# Fitting a minibinder to a putative zinc ribbon protein

Let's begin with the surface that the binder covered: a stretch of beta strands and adjoining loops, where aromatic side chains lay among charged and polar ones. It belonged to our target, a putative zinc ribbon domain-containing protein from Eubacteriales, shown here as what may be a single domain.

The target sequence: MNESNLIGHCTDLNSPYKFVQNYWVEDLLTEYERVKKLNIGEVTEIREAYPTYNYFHLTDPDNNVIEITGGYHICQSCGMAMHESDYGKNADESINTDYCKYCYPNGSFGKNETMEEMIESCVPFYVNEEFETAEEAREYLRRLYPTLKRWKK

The starting binder, 70 residues long: GMRVVVLTPEEEKHTVTIESLDELDDVLREILGEEEFNSVEVVNVMELKMVTVINLATKDGRIWRVFVPN

The two are predicted to dock like this:
Amino acid sequence: MNESNLIGHCTDLNSPYKFVQNYWVEDLLTEYERVKKLNIGEVTEIREAYPTYNYFHLTDPDNNVIEITGGYHICQSCGMAMHESDYGKNADESINTDYCKYCYPNGSFGKNETMEEMIESCVPFYVNEEFETAEEAREYLRRLYPTLKRWKK
Amino acid sequence: GMRVVVLTPEEEKHTVTIESLDELDDVLREILGEEEFNSVEVVNVMELKMVTVINLATKDGRIWRVFVPN
């Protein structure tokens, strides 16, 4: 059984750089957003160190570092990172962590759309979050979507 | 093979494939260098479903992280 909540203590470090409590959370994206709003230190972007290991760091003004890792899923249809509340559902109502509830609400894709149609509908969400222009977002999505389960051949 | 990832304190990745955990010490010696390898201590081990994460710390607080598949 893999455990899901481990707190490590670095009790033997005698240095000005103190590491590191590692926390596992069920919903990494929600925790990331929460921690950023607290404004209690420097917060890195979410990074992937190993397949199925995503994390960010919080560093306080005294250089204490917390590494937070957890459940992190990207919708394999629209490319958006999902909060736990965004997961889609299979036909038997079980949770599907591959697709979001907007793309896959009840065991099938809600719309019979092409990849290009999905790209265009999603561009506005990426412009407001990650990119300055629609064309930058579109170019990114054209590289991303062919790698997603829904669109890869 | 088992794909091991080592992150340096500067977040640089080293990826190595080994056939068994018996090879891990030799891989770490090569990546960290002999002096660094002999000076680090294991300060945390976090076992997750698909990967085990090992934190190695120097006395001056630099952290190496080792990712080993389960």

Every structure here was modelled, and every verdict on binding is a prediction from those models, not a measurement.

At the outset, the binder's V5, V51, F67 and P69 gathered around the target's Y50, while its M46, L48, V51, V53 and F67 met the target's Y53. Salt bridges joined binder E11 to target R47, and binder R65 to target E67.

A script chose the edits, all in the binder. Each trial was built on and compared with the best design so far, which I'll call the reference.

## Trial 1: V5A, E11R and E47S

We began with V5A, E11R and E47S, which together were predicted to be harmful. The variant could not be placed reliably on the target, so we can only reason from the old contacts. Binder E11 had paired with target R47 and hydrogen-bonded to target Y55, and arginine would bring like charges together. Alanine also offered target Y50 less surface than valine had. Binder E47 had held no lasting contact.

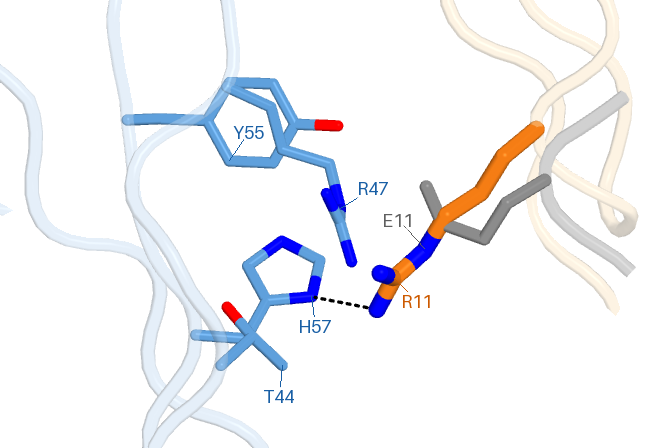
E11R is shown near the target's R47, Y55 and H57, with the old side chain gray, the new one orange and target residues blue. In every panel, a dashed line is a polar contact in that particular model; the text counts only contacts that most of the models share.

## Trial 2: V5I, K49E and F67L

The prediction for V5I, K49E and F67L was harmful, with no dependable model of the complex. Binder F67 had rested against the target's A49, Y50 and Y53, and leucine lacks its broad, flat ring. But isoleucine also added bulk beside target Y50, and K49E reversed a charge in a loop with no regular target contact, so the cause stayed open.

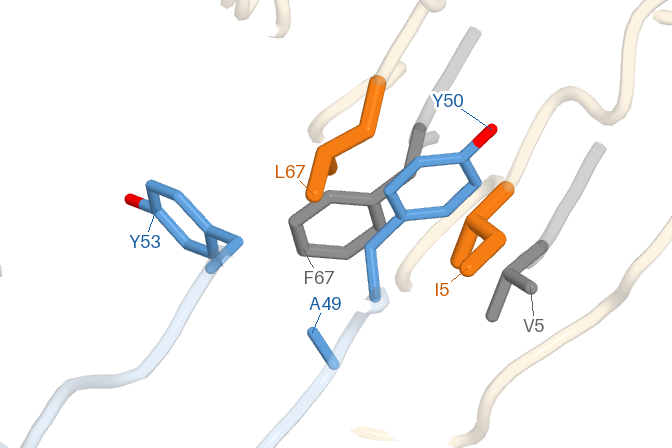
F67L and V5I are shown with the target's A49, Y50 and Y53.

## Trial 3: V5M, G61F and F67R

Combining V5M, G61F and F67R was predicted to do harm, and left the binder's placement uncertain. Arginine would put a charge among the target's tyrosine rings, and methionine a longer, floppier chain by target Y50. Binder G61 had only grazed the target's S15 and Y17, but phenylalanine may not have suited the backbone there.

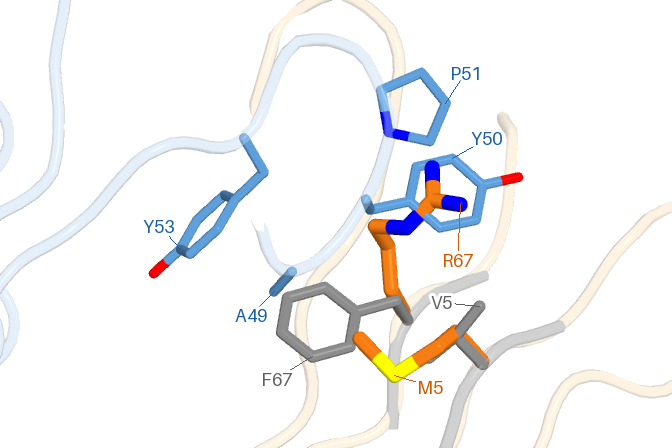
F67R and V5M, laid onto the reference's pose, appear with the target's A49, Y50, P51 and Y53.

## Trial 4: K13Q, E47H and K59R

Next came K13Q, E47H and K59R, a set predicted to be harmful. No trustworthy pose emerged. Of these positions, only binder K13 had consistently engaged the target, lying against A49 and hydrogen-bonding to the backbone of E48. Glutamine can donate such a bond too, but its shorter, uncharged side chain may have served less well.

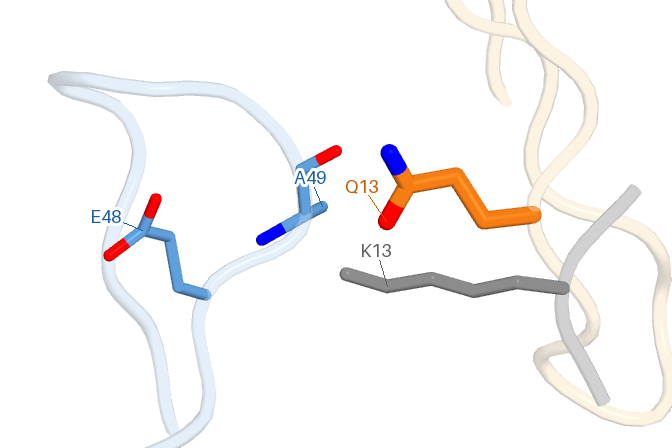
K13Q is shown beside the target's E48 and A49.

## Trial 5: E11L, M46L and E47V

E11L, M46L and E47V were expected to harm binding, and the model settled on no convincing arrangement. Leucine could supply neither binder E11's salt bridge to target R47 nor its hydrogen bond to target Y55. Binder M46 had leaned on the target's N22 and Y53, where a branched leucine might fit differently. Binder position 47 had been outside the regular contacts.

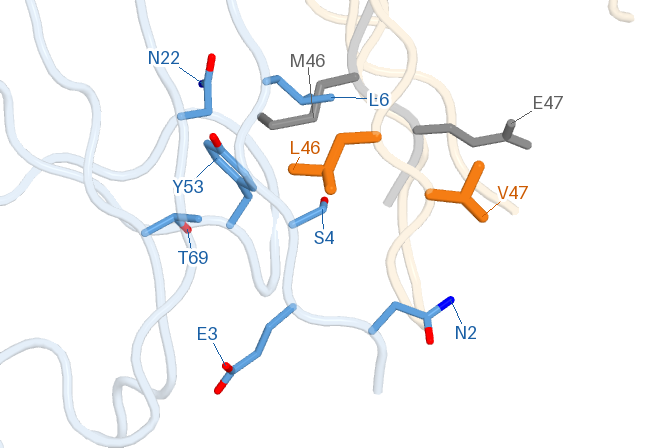
M46L and E47V appear with target residues including L6, N22, Y53 and T69.

## Trial 6: E11R, M46L and R65A

For E11R, M46L and R65A, the forecast was harmful, and the pose was unresolved. Binder R65 had formed a salt bridge with target E67 and a hydrogen bond with target H57, neither possible for alanine. With binder E11 reversed in charge as well, the combination plausibly stripped away much of the interface's charge pairing. The starting design remained the reference.

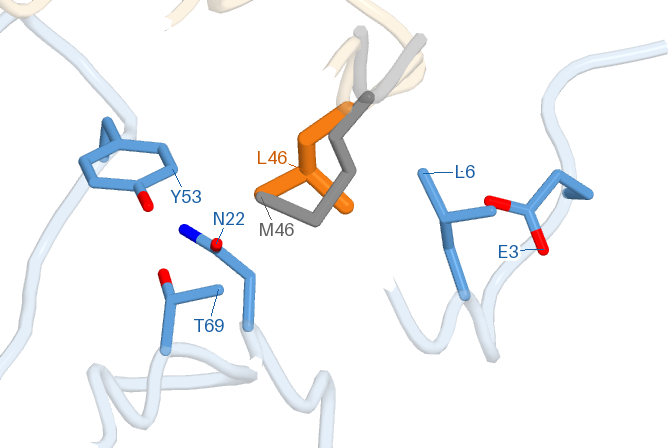
M46L, laid onto the reference's pose, is shown near the target's L6, N22 and Y53.

## Trial 7: V68G

On its own, V68G was predicted to be helpful. The valine had made no persistent target contact, and the glycine just brushed target Y50. Elsewhere, binder R3 settled against target Y50 and binder R65 against target F19, while binder P69 left Y50 and R65 lost its hydrogen bond to target H57. Glycine's flexibility may have let the strand's end adjust, though this exchange of contacts doesn't clearly explain the gain. This variant became the reference.

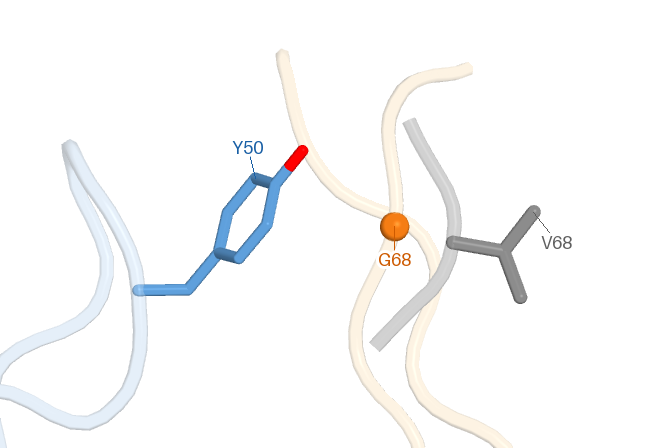
V68G is shown beside the target's Y50.

## Trial 8: R3L, V51T and A57I

Together, R3L, V51T and A57I were predicted to help. Binder L3 preserved arginine's backbone hydrogen bond to target Y50 and its contact with Y50 and P51. Binder T51 stayed against the target's Y50 and Y53, and added hydrogen bonding to target T52, including its backbone. Threonine is shaped like valine but carries a hydroxyl, which could explain how it did both jobs. Binder I57 made slight contact with target T11, where alanine had made none consistently.

The binder also moved. Its N44 bonded to the backbone of target H9, its L48 reached target I7, and its D60 backbone bonded to target N14, while its I63 left target F19. No one edit could take the credit here, and all three went into the new reference.

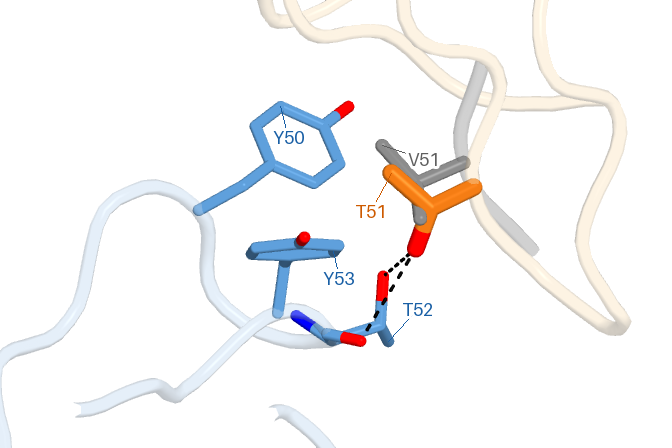
V51T is shown among the target's Y50, T52 and Y53.

## Trial 9: R62Y, I63A and F67Q

R62Y, I63A and F67Q were predicted to be very harmful, and the binder could not be positioned with confidence. Binder R62 had lain against target N14, and binder I63 against target T11 and D12. Tyrosine would reshape the first contact and alanine shrink the second, while glutamine would put a polar amide where a ring had met the target's tyrosines.

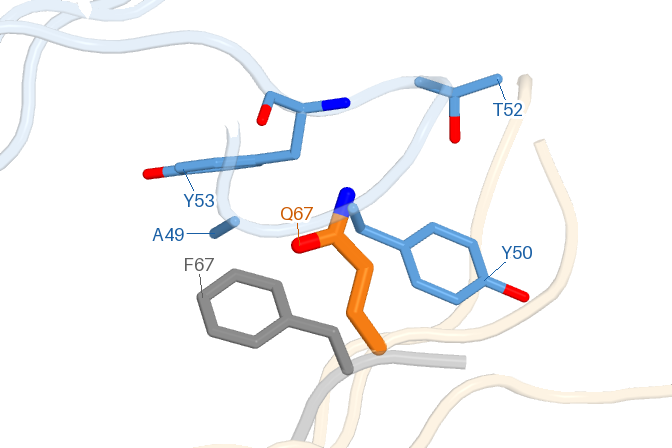
F67Q, laid onto the reference's pose, appears with the target's A49, Y50, T52 and Y53.

## Trial 10: V53A, D60L and F67M

With V53A, D60L and F67M, the predicted harm was large, and no reliable complex emerged. Binder V53 and F67 had both touched target Y53, so a smaller alanine and a ringless methionine may have loosened that patch. Binder D60 had bonded to target N14 through its backbone, which leucine could in principle still do, unless it reshaped the loop.

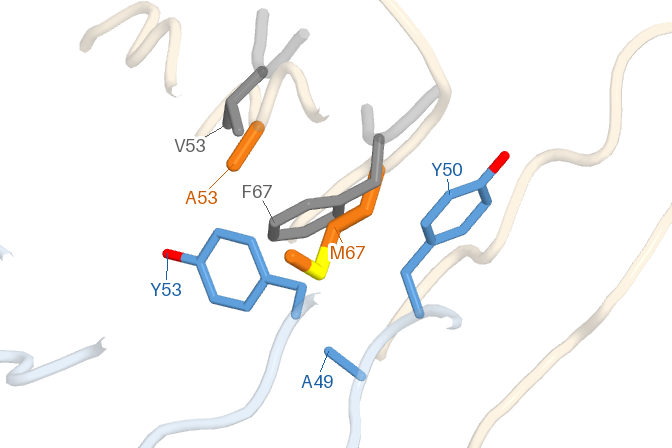
F67M and V53A are shown against the target's A49, Y50 and Y53.

## Trial 11: L3V

The single edit L3V was predicted to be strongly harmful. Valine kept the backbone hydrogen bond to target Y50 but lost leucine's side-chain contact with Y50 and P51, presumably because it was too short. The binder slid, breaking the links from its N44 to target H9, its L48 to target I7, and its T51 to the backbone of target T52.

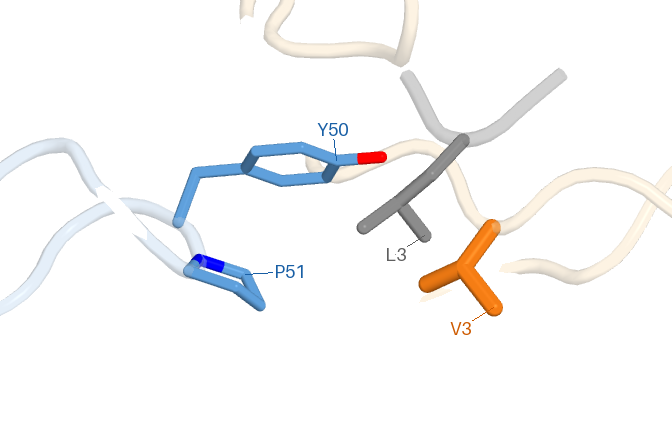
L3V is shown next to the target's Y50 and P51.

## Trial 12: I57S, D60S and G61H

I57S, D60S and G61H came out as very harmful in the prediction, with the placement left in doubt. Binder G61 had shared a backbone hydrogen bond with target L13, beside the bond from binder D60 to target N14. Glycine allows backbone angles that histidine disfavors, so this segment may have been distorted. Serine also removed hydrophobic bulk at binder position 57, near target T11.

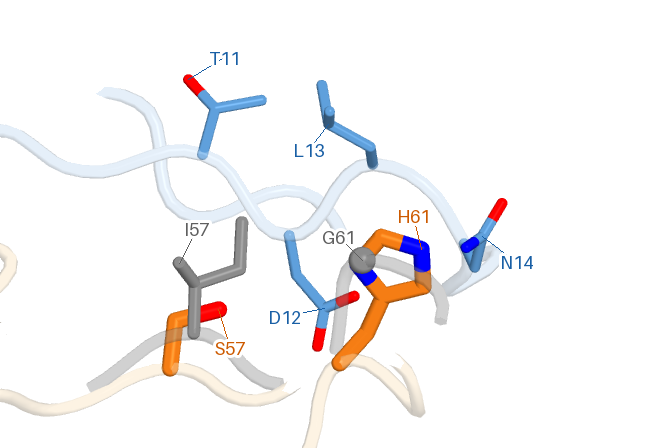
G61H and I57S, laid onto the reference's pose, appear with the target's T11, D12, L13 and N14.

## Trial 13: K49F, G61H and F67W

Substantial harm was predicted for K49F, G61H and F67W, which yielded no credible pose. Tryptophan kept binder position 67 aromatic, but may have been too large for the space by the target's A49, Y50 and Y53. G61H again risked the backbone bond to target L13, and K49F put a ring where lysine had lacked a stable partner. Their effects could not be separated.

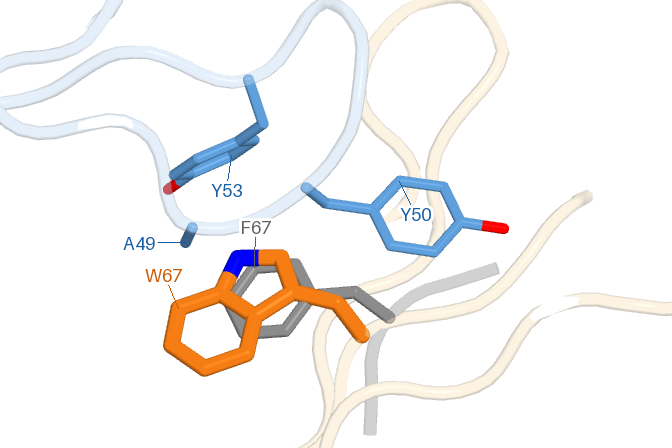
F67W is shown with the target's A49, Y50 and Y53.

## Trial 14: L3R

L3R, a return to the starting residue, was predicted to be severely harmful, and left the pose uncertain. Notice that arginine had once made the same contacts with the target's Y50 and P51 as leucine, so those contacts don't explain the result. Perhaps, once the binder had changed and moved, there was no longer a comfortable place for a long, charged side chain.

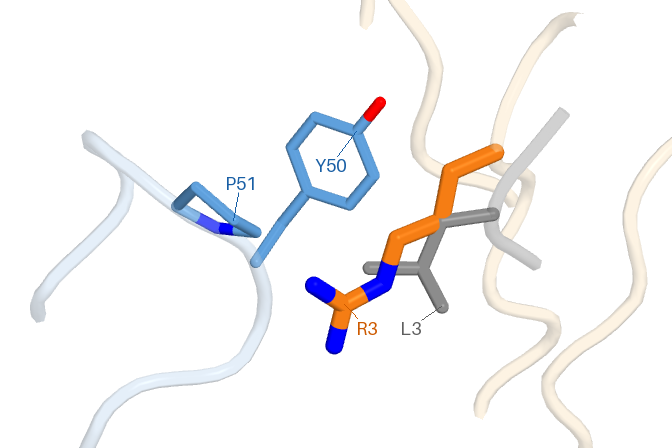
L3R is shown beside the target's Y50 and P51.

## Trial 15: M46Q, L48F and K49P

M46Q, L48F and K49P were, as a group, predicted to be helpful. Binder Q46 kept methionine's contact with target I7 and now hydrogen-bonded to target N22, amide to amide. Binder L48 had touched the target's I7 and Y53, whereas F48 met its W24, Y53 and T69. Binder P49 also nestled against target W24, where lysine had found no regular partner.

The binder repositioned, and its residues 60 to 62 gave up their links to the target's L13 and N14. Covering the target's tryptophan plausibly outweighed that loss, though no edit was tested alone. All three were carried into the reference.

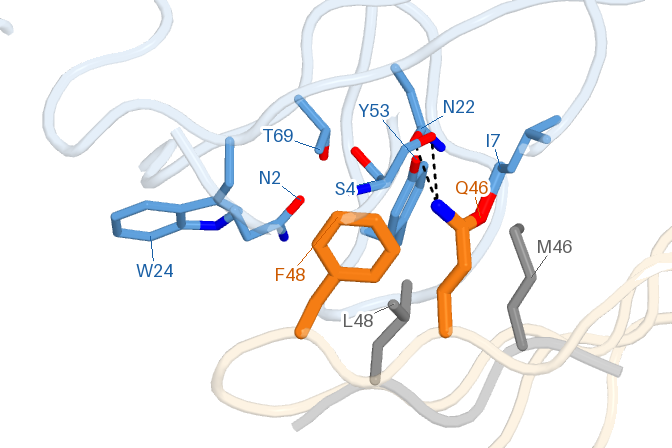
L48F and M46Q appear with target residues including I7, N22, W24, Y53 and T69.

## Trial 16: T51V

Restoring valine with T51V was predicted to be harmful. Valine still touched target Y50, but lost the contact with target Y53 and the hydrogen bonding to target T52. Binder M50's backbone bond to T52 also went, as did binder P49's contact with target W24 and binder K13's salt bridge to target E48. Since the two residues are so alike in shape, the hydroxyl probably helped hold this region in place.

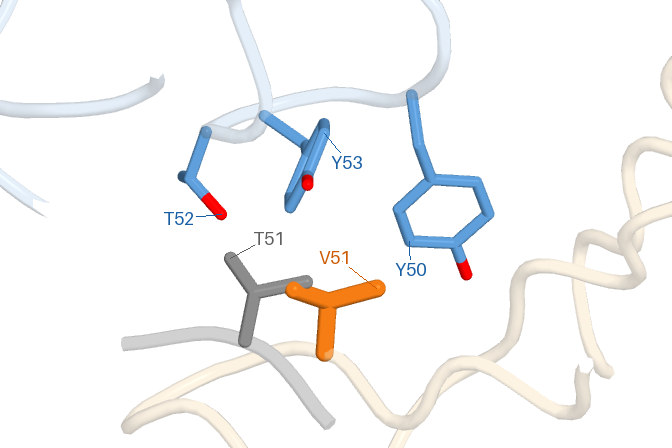
T51V is shown with the target's Y50, T52 and Y53.

## What this target wants from a binder

The best design came from trial 15 and carried R3L, M46Q, L48F, K49P, V51T, A57I and V68G. It was predicted to bind far better than the start, with a confidently modelled interface.

Its sequence: GMLVVVLTPEEEKHTVTIESLDELDDVLREILGEEEFNSVEVVNVQEFPMTTVINLITKDGRIWRVFGPN

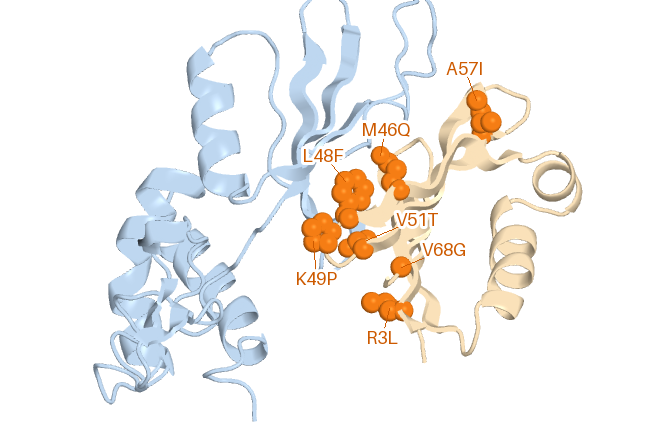
The whole final complex is shown with the target pale blue, the binder pale orange and the side chains that differ from the start as orange spheres.

So what should you take away? The predictions favored close, largely hydrophobic coverage of the target's Y50 and Y53, supplied by the binder's L3, V5, T51, V53 and F67. Single edits gave the clearest evidence, favoring leucine at binder position 3, threonine at 51 for hydrogen bonding to target T52, and glycine at 68. As a group, phenylalanine at binder position 48 and proline at 49 were favored against target W24, with glutamine at 46 facing target N22.

Around that core, the favored design matched charges: binder E11 with target R47, binder K13 with target E48, and binder R65 with target E67.

In the later designs, the predictions argued against valine or arginine at binder position 3, and against losing the hydroxyl at 51. More tentatively, because those edits always came in combinations, they favored keeping the binder's charged partners and leaving its V5, G61 and F67 alone.